The target is the YjcQ protein from Lachnospiraceae.

Target sequence: MKRGIDMGTQLSKDADKLLCILYKKYLDKRKENVPKNDAKLCGGSNLIRDTLVPNWSLSDVDNTCWELSRAGMLKVNGSNNSIYLVWLSDSGIVYMENRFKNGVKEVTEFLTSFIP

Starting nanobody, numbered sequentially along the chain: QVQLVESGGGLVQAGGSLRLACIASGRTSSIDADAWFRQAPGKEREFVAAIIKGSGRTYYGESVKGRFTISRDNAKNTVYLQMNRLKPEDTAVYFCAAERFILLLEFSESSFDFWGQGTQVTVSS

Structure prediction before any mutation:
Amino acid sequence: MKRGIDMGTQLSKDADKLLCILYKKYLDKRKENVPKNDAKLCGGSNLIRDTLVPNWSLSDVDNTCWELSRAGMLKVNGSNNSIYLVWLSDSGIVYMENRFKNGVKEVTEFLTSFIP
Amino acid sequence: QVQLVESGGGLVQAGGSLRLACIASGRTSSIDADAWFRQAPGKEREFVAAIIKGSGRTYYGESVKGRFTISRDNAKNTVYLQMNRLKPEDTAVYFCAAERFILLLEFSESSFDFWGQGTQVTVSS
């Protein structure tokens, strides 16, 4: 049993939402036969904001990516306010696989629940 | 799997305007960005403008900034390029391009997965 993964289940609402969004993108790529190591890549924080969470400030994206990295869900390359590359960790993928057994359909349904 | 078809090119006098359209069909759900490139005779293909499908954020090459506007109608899977104050140096074949699963905001020619056949724009003096 990996230490820290169970402690990582207490993510902020923003961190939980962002992780689900990144995981859904990973699943979409895998459905299109993108190799796993490539599918884990999420790009930098500007790209994540511009393509996935356009209503978030860049600062919120940066801080949330660092929160997820501390929780073991993401790997992050960069500084506090200059993230060049984010990718899903293997632990993050395992965590999300256990959470969403039905794959992209279940993640999508969960993400739509954030709107009310 | 994705087909792109440009339209709206033609001959126009300097100072005039044209609006290009690019209609996408096929498996478009994975498209993250659309772009216009252009190629004048004897020159390499040049980035003109890009739009991010999700956010609508736009990017422009320096030579067209302030004169050209890229936009997207998501319901029609159509990308537009409004070209104002056209100059003879805007004469080129204009290509629509689309990129799946974008990873970098650099918009190089090599990062785009699908291309249209191009539409000619000729600006006379």

All structures and binding effects described here are computed by a model, and none has been measured in a laboratory.

The starting nanobody is the initial reference. Step 1 puts aspartate in place of its Ser29, which has no steady target contact, valine in place of Ile102 and threonine in place of Leu103. The latter two sit in CDR3, against the target's Leu47 and Leu41 respectively. Predicted binding is much weaker. Both smaller side chains keep their partners and Asp29 finds none, while the binder's Tyr59 loses a hydrogen bond to the target's Asp50. These modest changes do not explain so large a loss.

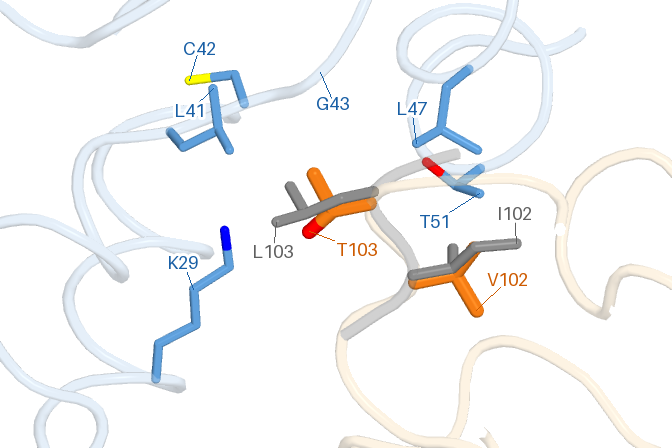
Thr103 and Val102 near the target's Leu41 and Leu47, with old side chains gray, new ones orange and target residues blue. Here and below, any dashes link polar atoms that lie close in one sampled model; the text goes by what most predictions agree on, which may be fewer bonds.

Step 2 tries tyrosine in place of Arg100, which forms a salt bridge with the target's Glu32, along with tryptophan in place of Ile102 and proline in place of Leu103. Predicted affinity is far lower, and the model cannot place the nanobody reliably. Removing a charge, adding bulk and constraining the backbone together may be too much for CDR3.

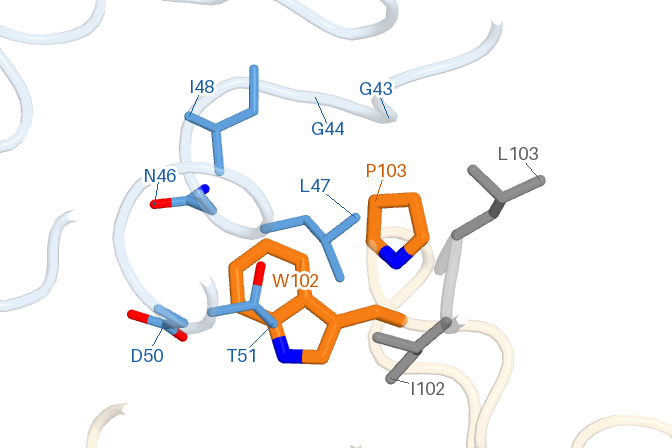
Pro103 and Trp102, overlaid on the earlier design's pose, near the target's Gly43 and Leu47.

Step 3 brings asparagine in place of Ser30 in CDR1 and alanine in place of Gly54 in CDR2, where neither original makes steady contact. Lysine in place of Arg100 alters the partner of the target's Glu32. The set is predicted to improve binding and becomes the reference. Lys100 keeps the salt bridge and Asn30 adds a hydrogen bond to Glu32, although the binder's Arg27 loses its own bridge there. Ala54's methyl group rests on the target's Thr51. The added contacts probably help, but no substitution can be credited alone.

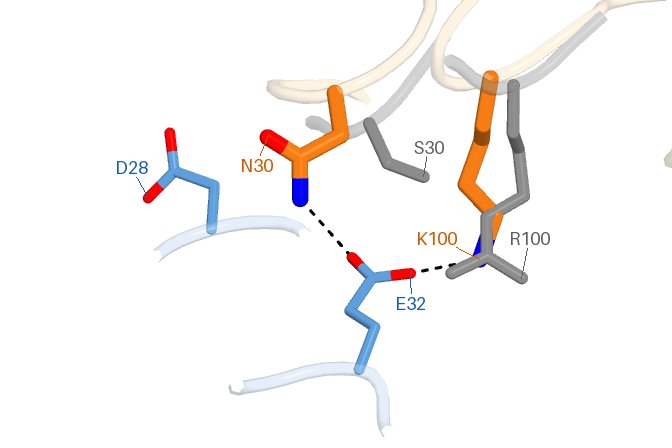
Asn30 and Lys100 with the target's Asp28 and Glu32.

Step 4 uses leucine in place of Ala33, a CDR1 residue without steady contact, and valine in place of both Ile102 and Leu103, which lie on the target's Leu47 and Leu41. Predicted affinity is higher, and all three substitutions enter the reference. Val102 keeps Leu47, and Val103 touches the target's Cys42 as well as Leu41. Leu33 makes no steady contact, but the neighboring binder residue Asp32 now meets the target's Thr51. Compact, branched side chains may let CDR3 settle more snugly, and Leu33 could act indirectly.

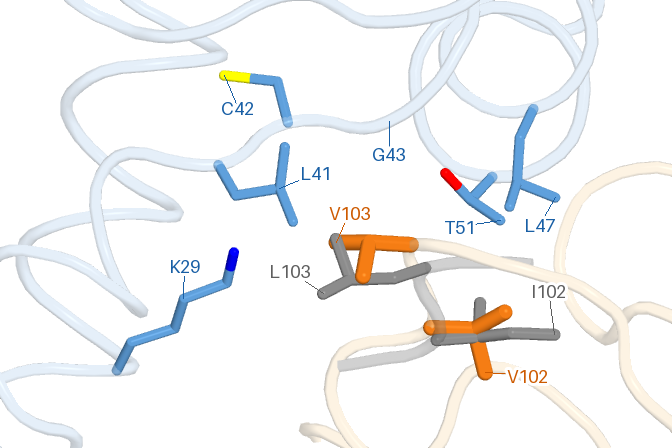
Val103 and Val102 beside the target's Leu41, Cys42 and Leu47.

Step 5 has lysine in place of Ser55, whose backbone hydrogen-bonds to the target's Asp50, and tryptophan in place of Tyr59, which only grazes that aspartate. It adds tyrosine in place of Phe101, whose ring lies against the target's Lys25, Asp28, Lys29, Glu32 and Val34. The result is a large predicted loss. Tyr101 hydrogen-bonds to Glu32 but leaves Val34, and the binder's Asn30 loses its bond to Glu32. Trp59 has no steady partner, and Lys55 sits near the target's Arg49, where like charges may repel.

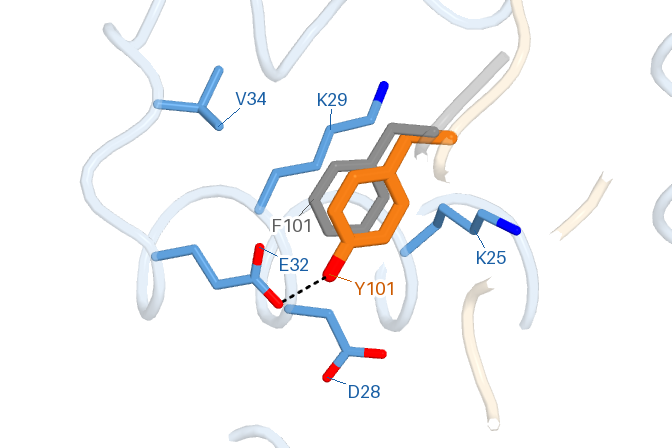
Tyr101 among the target's Lys25, Asp28, Lys29, Glu32 and Val34.

In step 6, threonine goes in place of Asp32, which forms a salt bridge with the target's Lys25. CDR2 takes valine in place of Ile52, which lies on the target's Asp50 and Thr51, and phenylalanine in place of Ser55, another partner of Asp50. This is predicted to impair binding severely. The Lys25 bridge disappears, and both new CDR2 residues lose Asp50. Phe55 reaches the target's Thr51, Leu52 and Pro54, but this packing apparently cannot make up for the missing polar contacts.

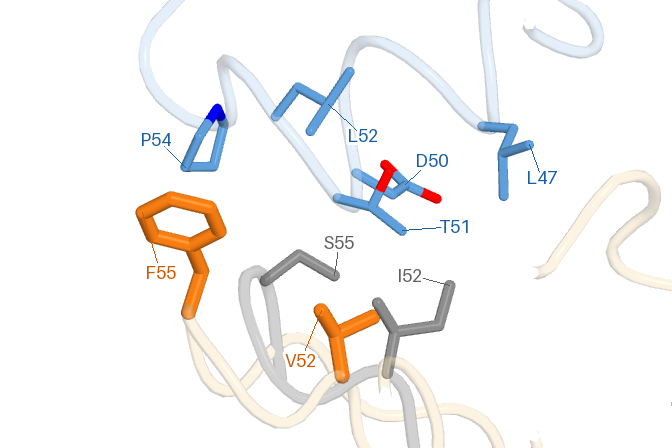
Phe55 and Val52 near the target's Asp50, Thr51, Leu52 and Pro54.

Step 7 places isoleucine in place of Asn30, the hydrogen-bond partner of the target's Glu32, and tyrosine in place of Arg57, which forms a salt bridge with the target's Asp50. It also has phenylalanine in place of Leu104, which brushes the target's Leu47. Predicted binding is far weaker. Ile30 and Tyr57 still touch those acidic residues but no longer bond to them, which likely outweighs Phe104's new packing on the target's Leu41 and Leu85.

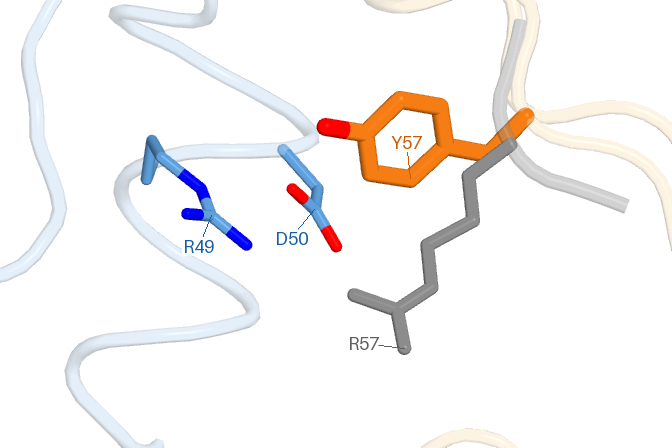
Tyr57 with the target's Arg49 and Asp50.

Step 8 restores serine in place of Asn30 and arginine in place of Lys100, both partners of the target's Glu32. With them comes tryptophan in place of Asp32, which contacts the target's Lys25 and Thr51. The combination is predicted to be strongly deleterious. Arg100 keeps the salt bridge and Ser30 hydrogen-bonds to Lys25, but Trp32 has no steady contact. The missing aspartate is a plausible cause, though the reversions may contribute.

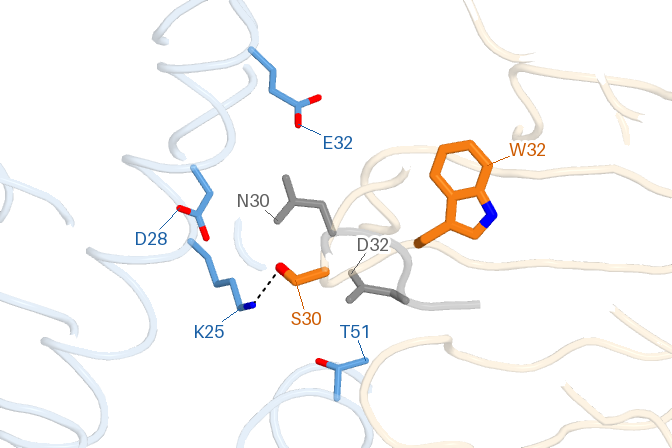
Trp32 and Ser30 near the target's Lys25, Asp28, Glu32 and Thr51.

Step 9 spans all three loops, with glycine in place of Asp32, lysine in place of Ile52 and asparagine in place of Val103. The originals touch, respectively, the target's Lys25 and Thr51, Asp50 and Thr51, and Leu41 and Cys42. Predicted affinity is much lower, and no trustworthy binding arrangement emerges. Deleting a salt bridge while making two hydrophobic positions polar probably removes too much support.

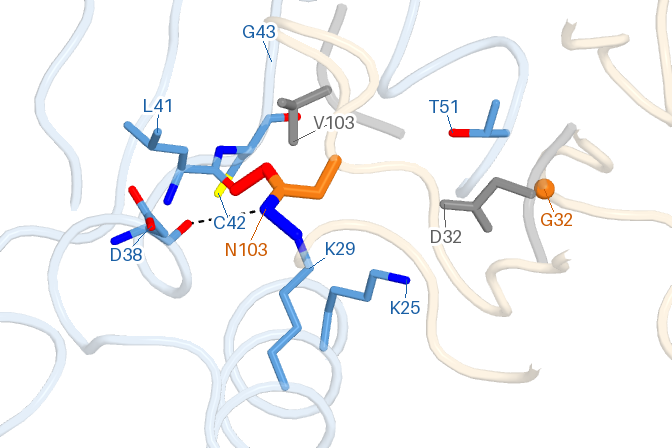
Asn103 and Gly32 with the target's Lys25, Leu41, Cys42 and Thr51.

Step 10 combines aspartate in place of Asn30, leucine in place of Phe101 and serine in place of Val103. The first two originals share the target's Glu32, and the third rests on its Leu41 and Cys42. A large predicted loss follows. Asp30 brings negative charge near the target's Asp28 and Glu32, probably repelling them, and Leu101 reaches neither Glu32 nor Val34. Ser103's hydrogen bonds to the target's Lys29 and Leu41 backbone apparently do not compensate.

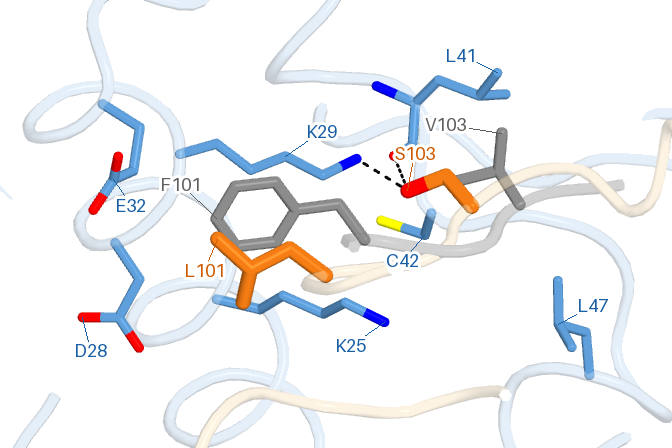
Leu101 and Ser103 near the target's Lys25, Asp28, Lys29, Glu32 and Leu41.

Step 11 revisits those positions and their contacts with histidine in place of Asn30, leucine in place of Phe101 and isoleucine in place of Val103. Predicted binding is again much weaker. Ile103 retains the target's Leu41 and Cys42, but His30 lies against the target's Asp28 without bonding to Glu32, and Leu101 covers less than the ring did. With no aspartate at binder position 30 this time, lost contacts seem sufficient to do the damage.

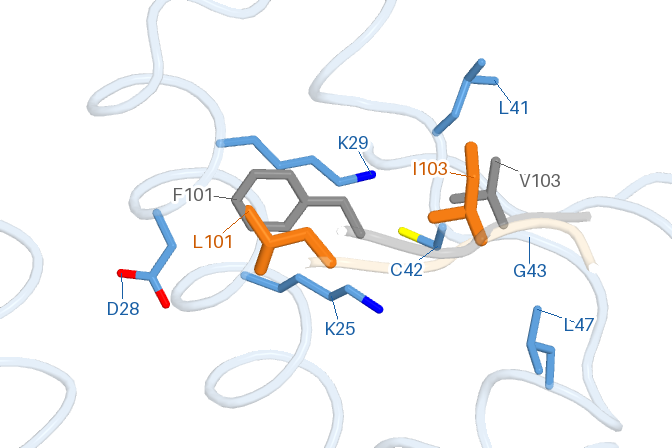
Leu101 and Ile103 beside the target's Lys25, Asp28, Lys29, Leu41 and Cys42.

Step 12 introduces asparagine in place of Ser55, next to the target's Asp50, serine in place of Phe101, on the helix bearing the target's Lys29, and glutamate in place of Val103, on its Leu41 and Cys42. These are predicted to impair binding greatly, and the nanobody's position becomes uncertain. CDR3 probably cannot spare both hydrophobic side chains.

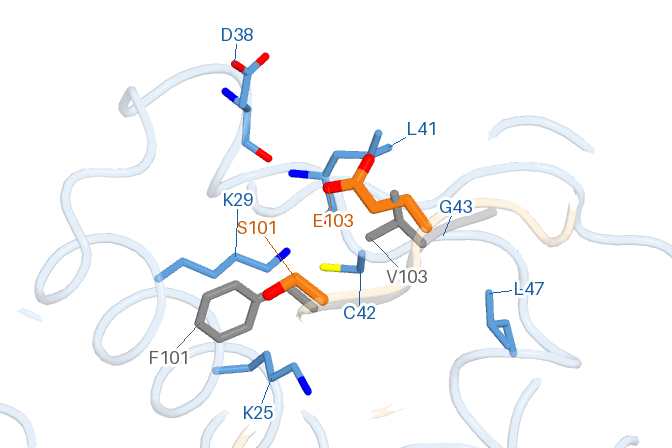
Glu103 and Ser101, superimposed on the earlier design's pose, near the target's Lys25, Lys29, Leu41 and Cys42.

Step 13 tests leucine in place of Ile52, which touches the target's Asp50 and Thr51, glutamate in place of Tyr59, at the fringe of Asp50, and isoleucine in place of Leu105, on the target's Leu47. Predicted affinity is far lower. Ile105 keeps Leu47, Leu52 loses Thr51, and Glu59 has no steady contact. Altered branching and an extra acid near Asp50 may matter, but the contacts explain little of the drop.

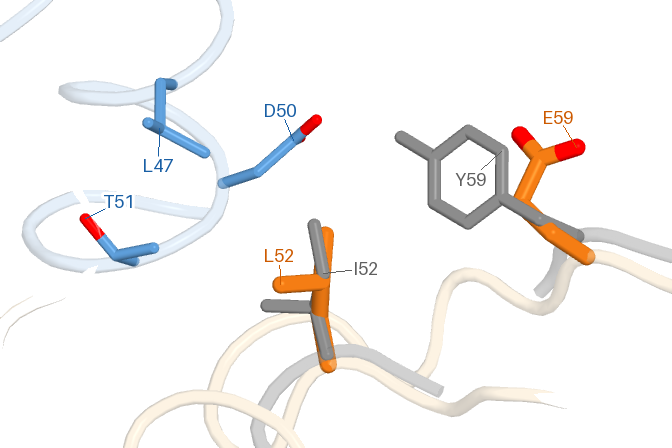
Leu52 and Glu59 with the target's Leu47, Asp50 and Thr51.

Step 14 takes tyrosine in place of Ile52 and arginine in place of Tyr59, both by the target's Asp50, plus glutamine in place of Val102, on its Leu47. The set is predicted to be deleterious, though less so than the previous one. Tyr52 keeps the old contacts and adds Leu47, which Gln102 also touches, while Arg59 finds no steady partner. The binder's Val103 loses the target's Cys42, so the larger side chains may be nudging CDR3 aside.

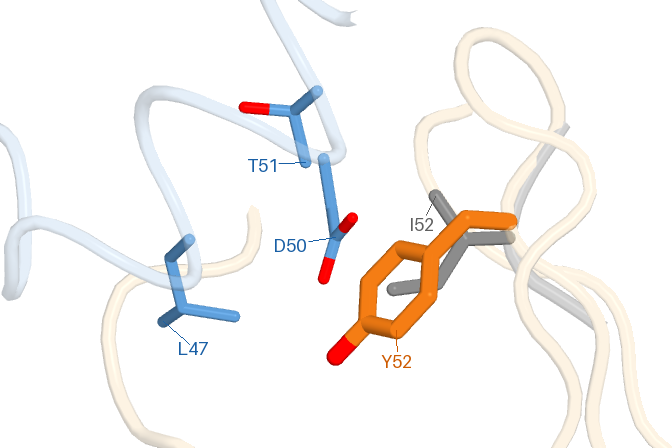
Tyr52 against the target's Leu47, Asp50 and Thr51.

Step 15 puts arginine in place of Lys53, which lacks steady contact, lysine in place of Arg57, the salt-bridge partner of the target's Asp50, and threonine in place of Val103, on its Leu41 and Cys42. Predicted binding is essentially unchanged, and the reference stays. Arg53 remains unengaged, Lys57 keeps the bridge and Thr103 keeps both contacts. Preserving charge and shape seems to be enough here.

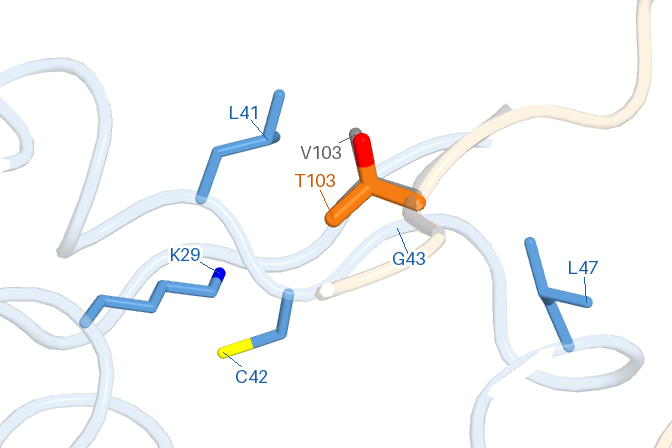
Thr103 near the target's Leu41, Cys42 and Gly43.

Step 16 repeats threonine in place of Val103, with glutamate in place of Leu104, which skims the target's Leu47, and aspartate in place of Glu106, which has no steady contact. The changes are predicted to be neutral and are not kept. Contacts stay the same, suggesting that binder positions 104 and 106 are peripheral. Since Thr103 is tolerated twice and Val102 belongs to the reference, Asp29 becomes the main suspect in step 1, although the background there differed.

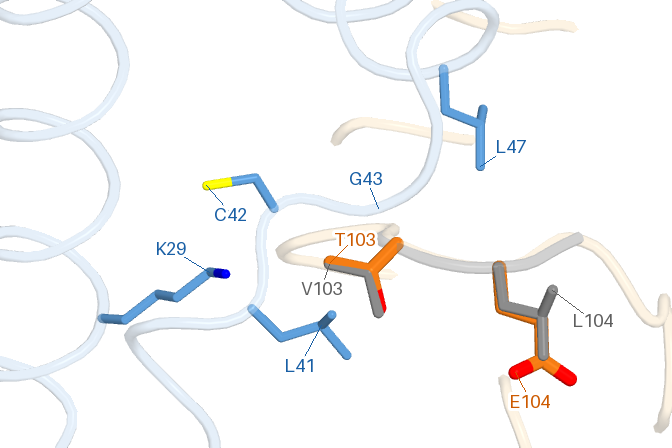
Thr103 and Glu104 beside the target's Leu41, Cys42 and Leu47.

Step 17 uses asparagine in place of Asp32, tyrosine in place of Ser55 and methionine in place of Leu104. The originals respectively pair with the target's Lys25, bond to its Asp50 and graze its Leu47. The outcome is a large predicted loss. Met104 stays marginal and Tyr55 gains a hydrogen bond to the target's Arg49, but Asn32 forms no salt bridge, and the binder's Asn30 loses its hydrogen bond. Asparagine resembles aspartate in shape, so the missing charge is a likely contributor.

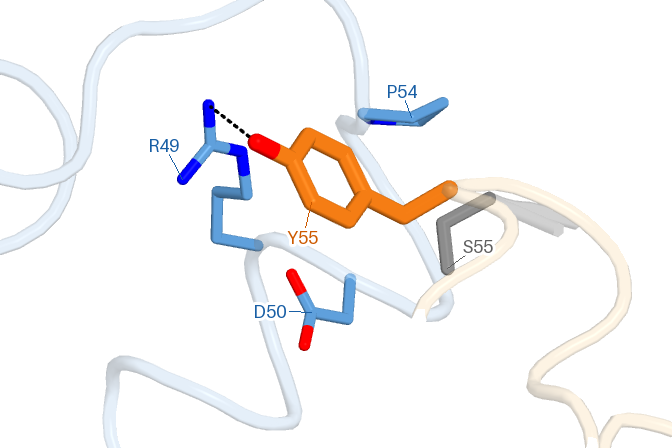
Tyr55 with the target's Arg49, Asp50 and Pro54.

Step 18 changes three residues that touch the target's Glu32, with histidine in place of Asn30, glutamine in place of Lys100 and methionine in place of Phe101. Predicted binding is much weaker. None of the replacements contacts Glu32, and Met101 also misses the target's Val34. Losing a hydrogen bond, a salt bridge and ring packing at one spot probably accounts for the result.

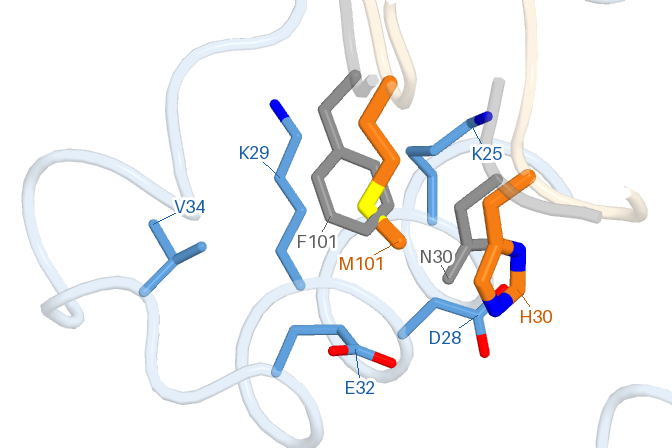
Met101 and His30 near the target's Lys25, Asp28, Lys29, Glu32 and Val34.

The best design is the reference from step 4, carrying Asn30, Leu33, Ala54, Lys100, Val102 and Val103. Its modelled interface is confident, and its predicted binding is far stronger than that of the starting nanobody.

Final sequence: QVQLVESGGGLVQAGGSLRLACIASGRTSNIDLDAWFRQAPGKEREFVAAIIKASGRTYYGESVKGRFTISRDNAKNTVYLQMNRLKPEDTAVYFCAAEKFVVLLEFSESSFDFWGQGTQVTVSS

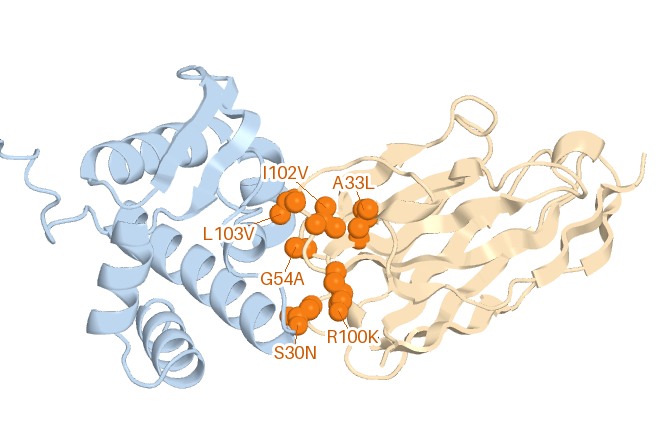
The whole final complex, with the target pale blue, the binder pale orange and side chains that differ from the start as orange spheres.

Because substitutions were tested in groups, preferences at single positions remain inferences. Along the target's helix from Lys25 to Glu32, the predictions favor a binder with aspartate at 32 to pair with Lys25, asparagine at 30 and a positive charge at 100 to engage Glu32, and phenylalanine at 101 to cover the helix and reach Val34. Around the target's Asp50 and Thr51, they favor binder residues Ile52, Ala54 and Ser55, with arginine or lysine at 57. The target's Leu41, Cys42 and Leu47 suit valine at binder position 102, valine or threonine at 103 and leucine at 105.

The predictions disfavor removing the salt bridges at binder positions 32, 57 and 100, replacing the ring at 101, enlarging Ser55, or bringing an acid near the target's Asp28 and Glu32. Extra contacts elsewhere do not appear to repay the loss of these well-matched ones.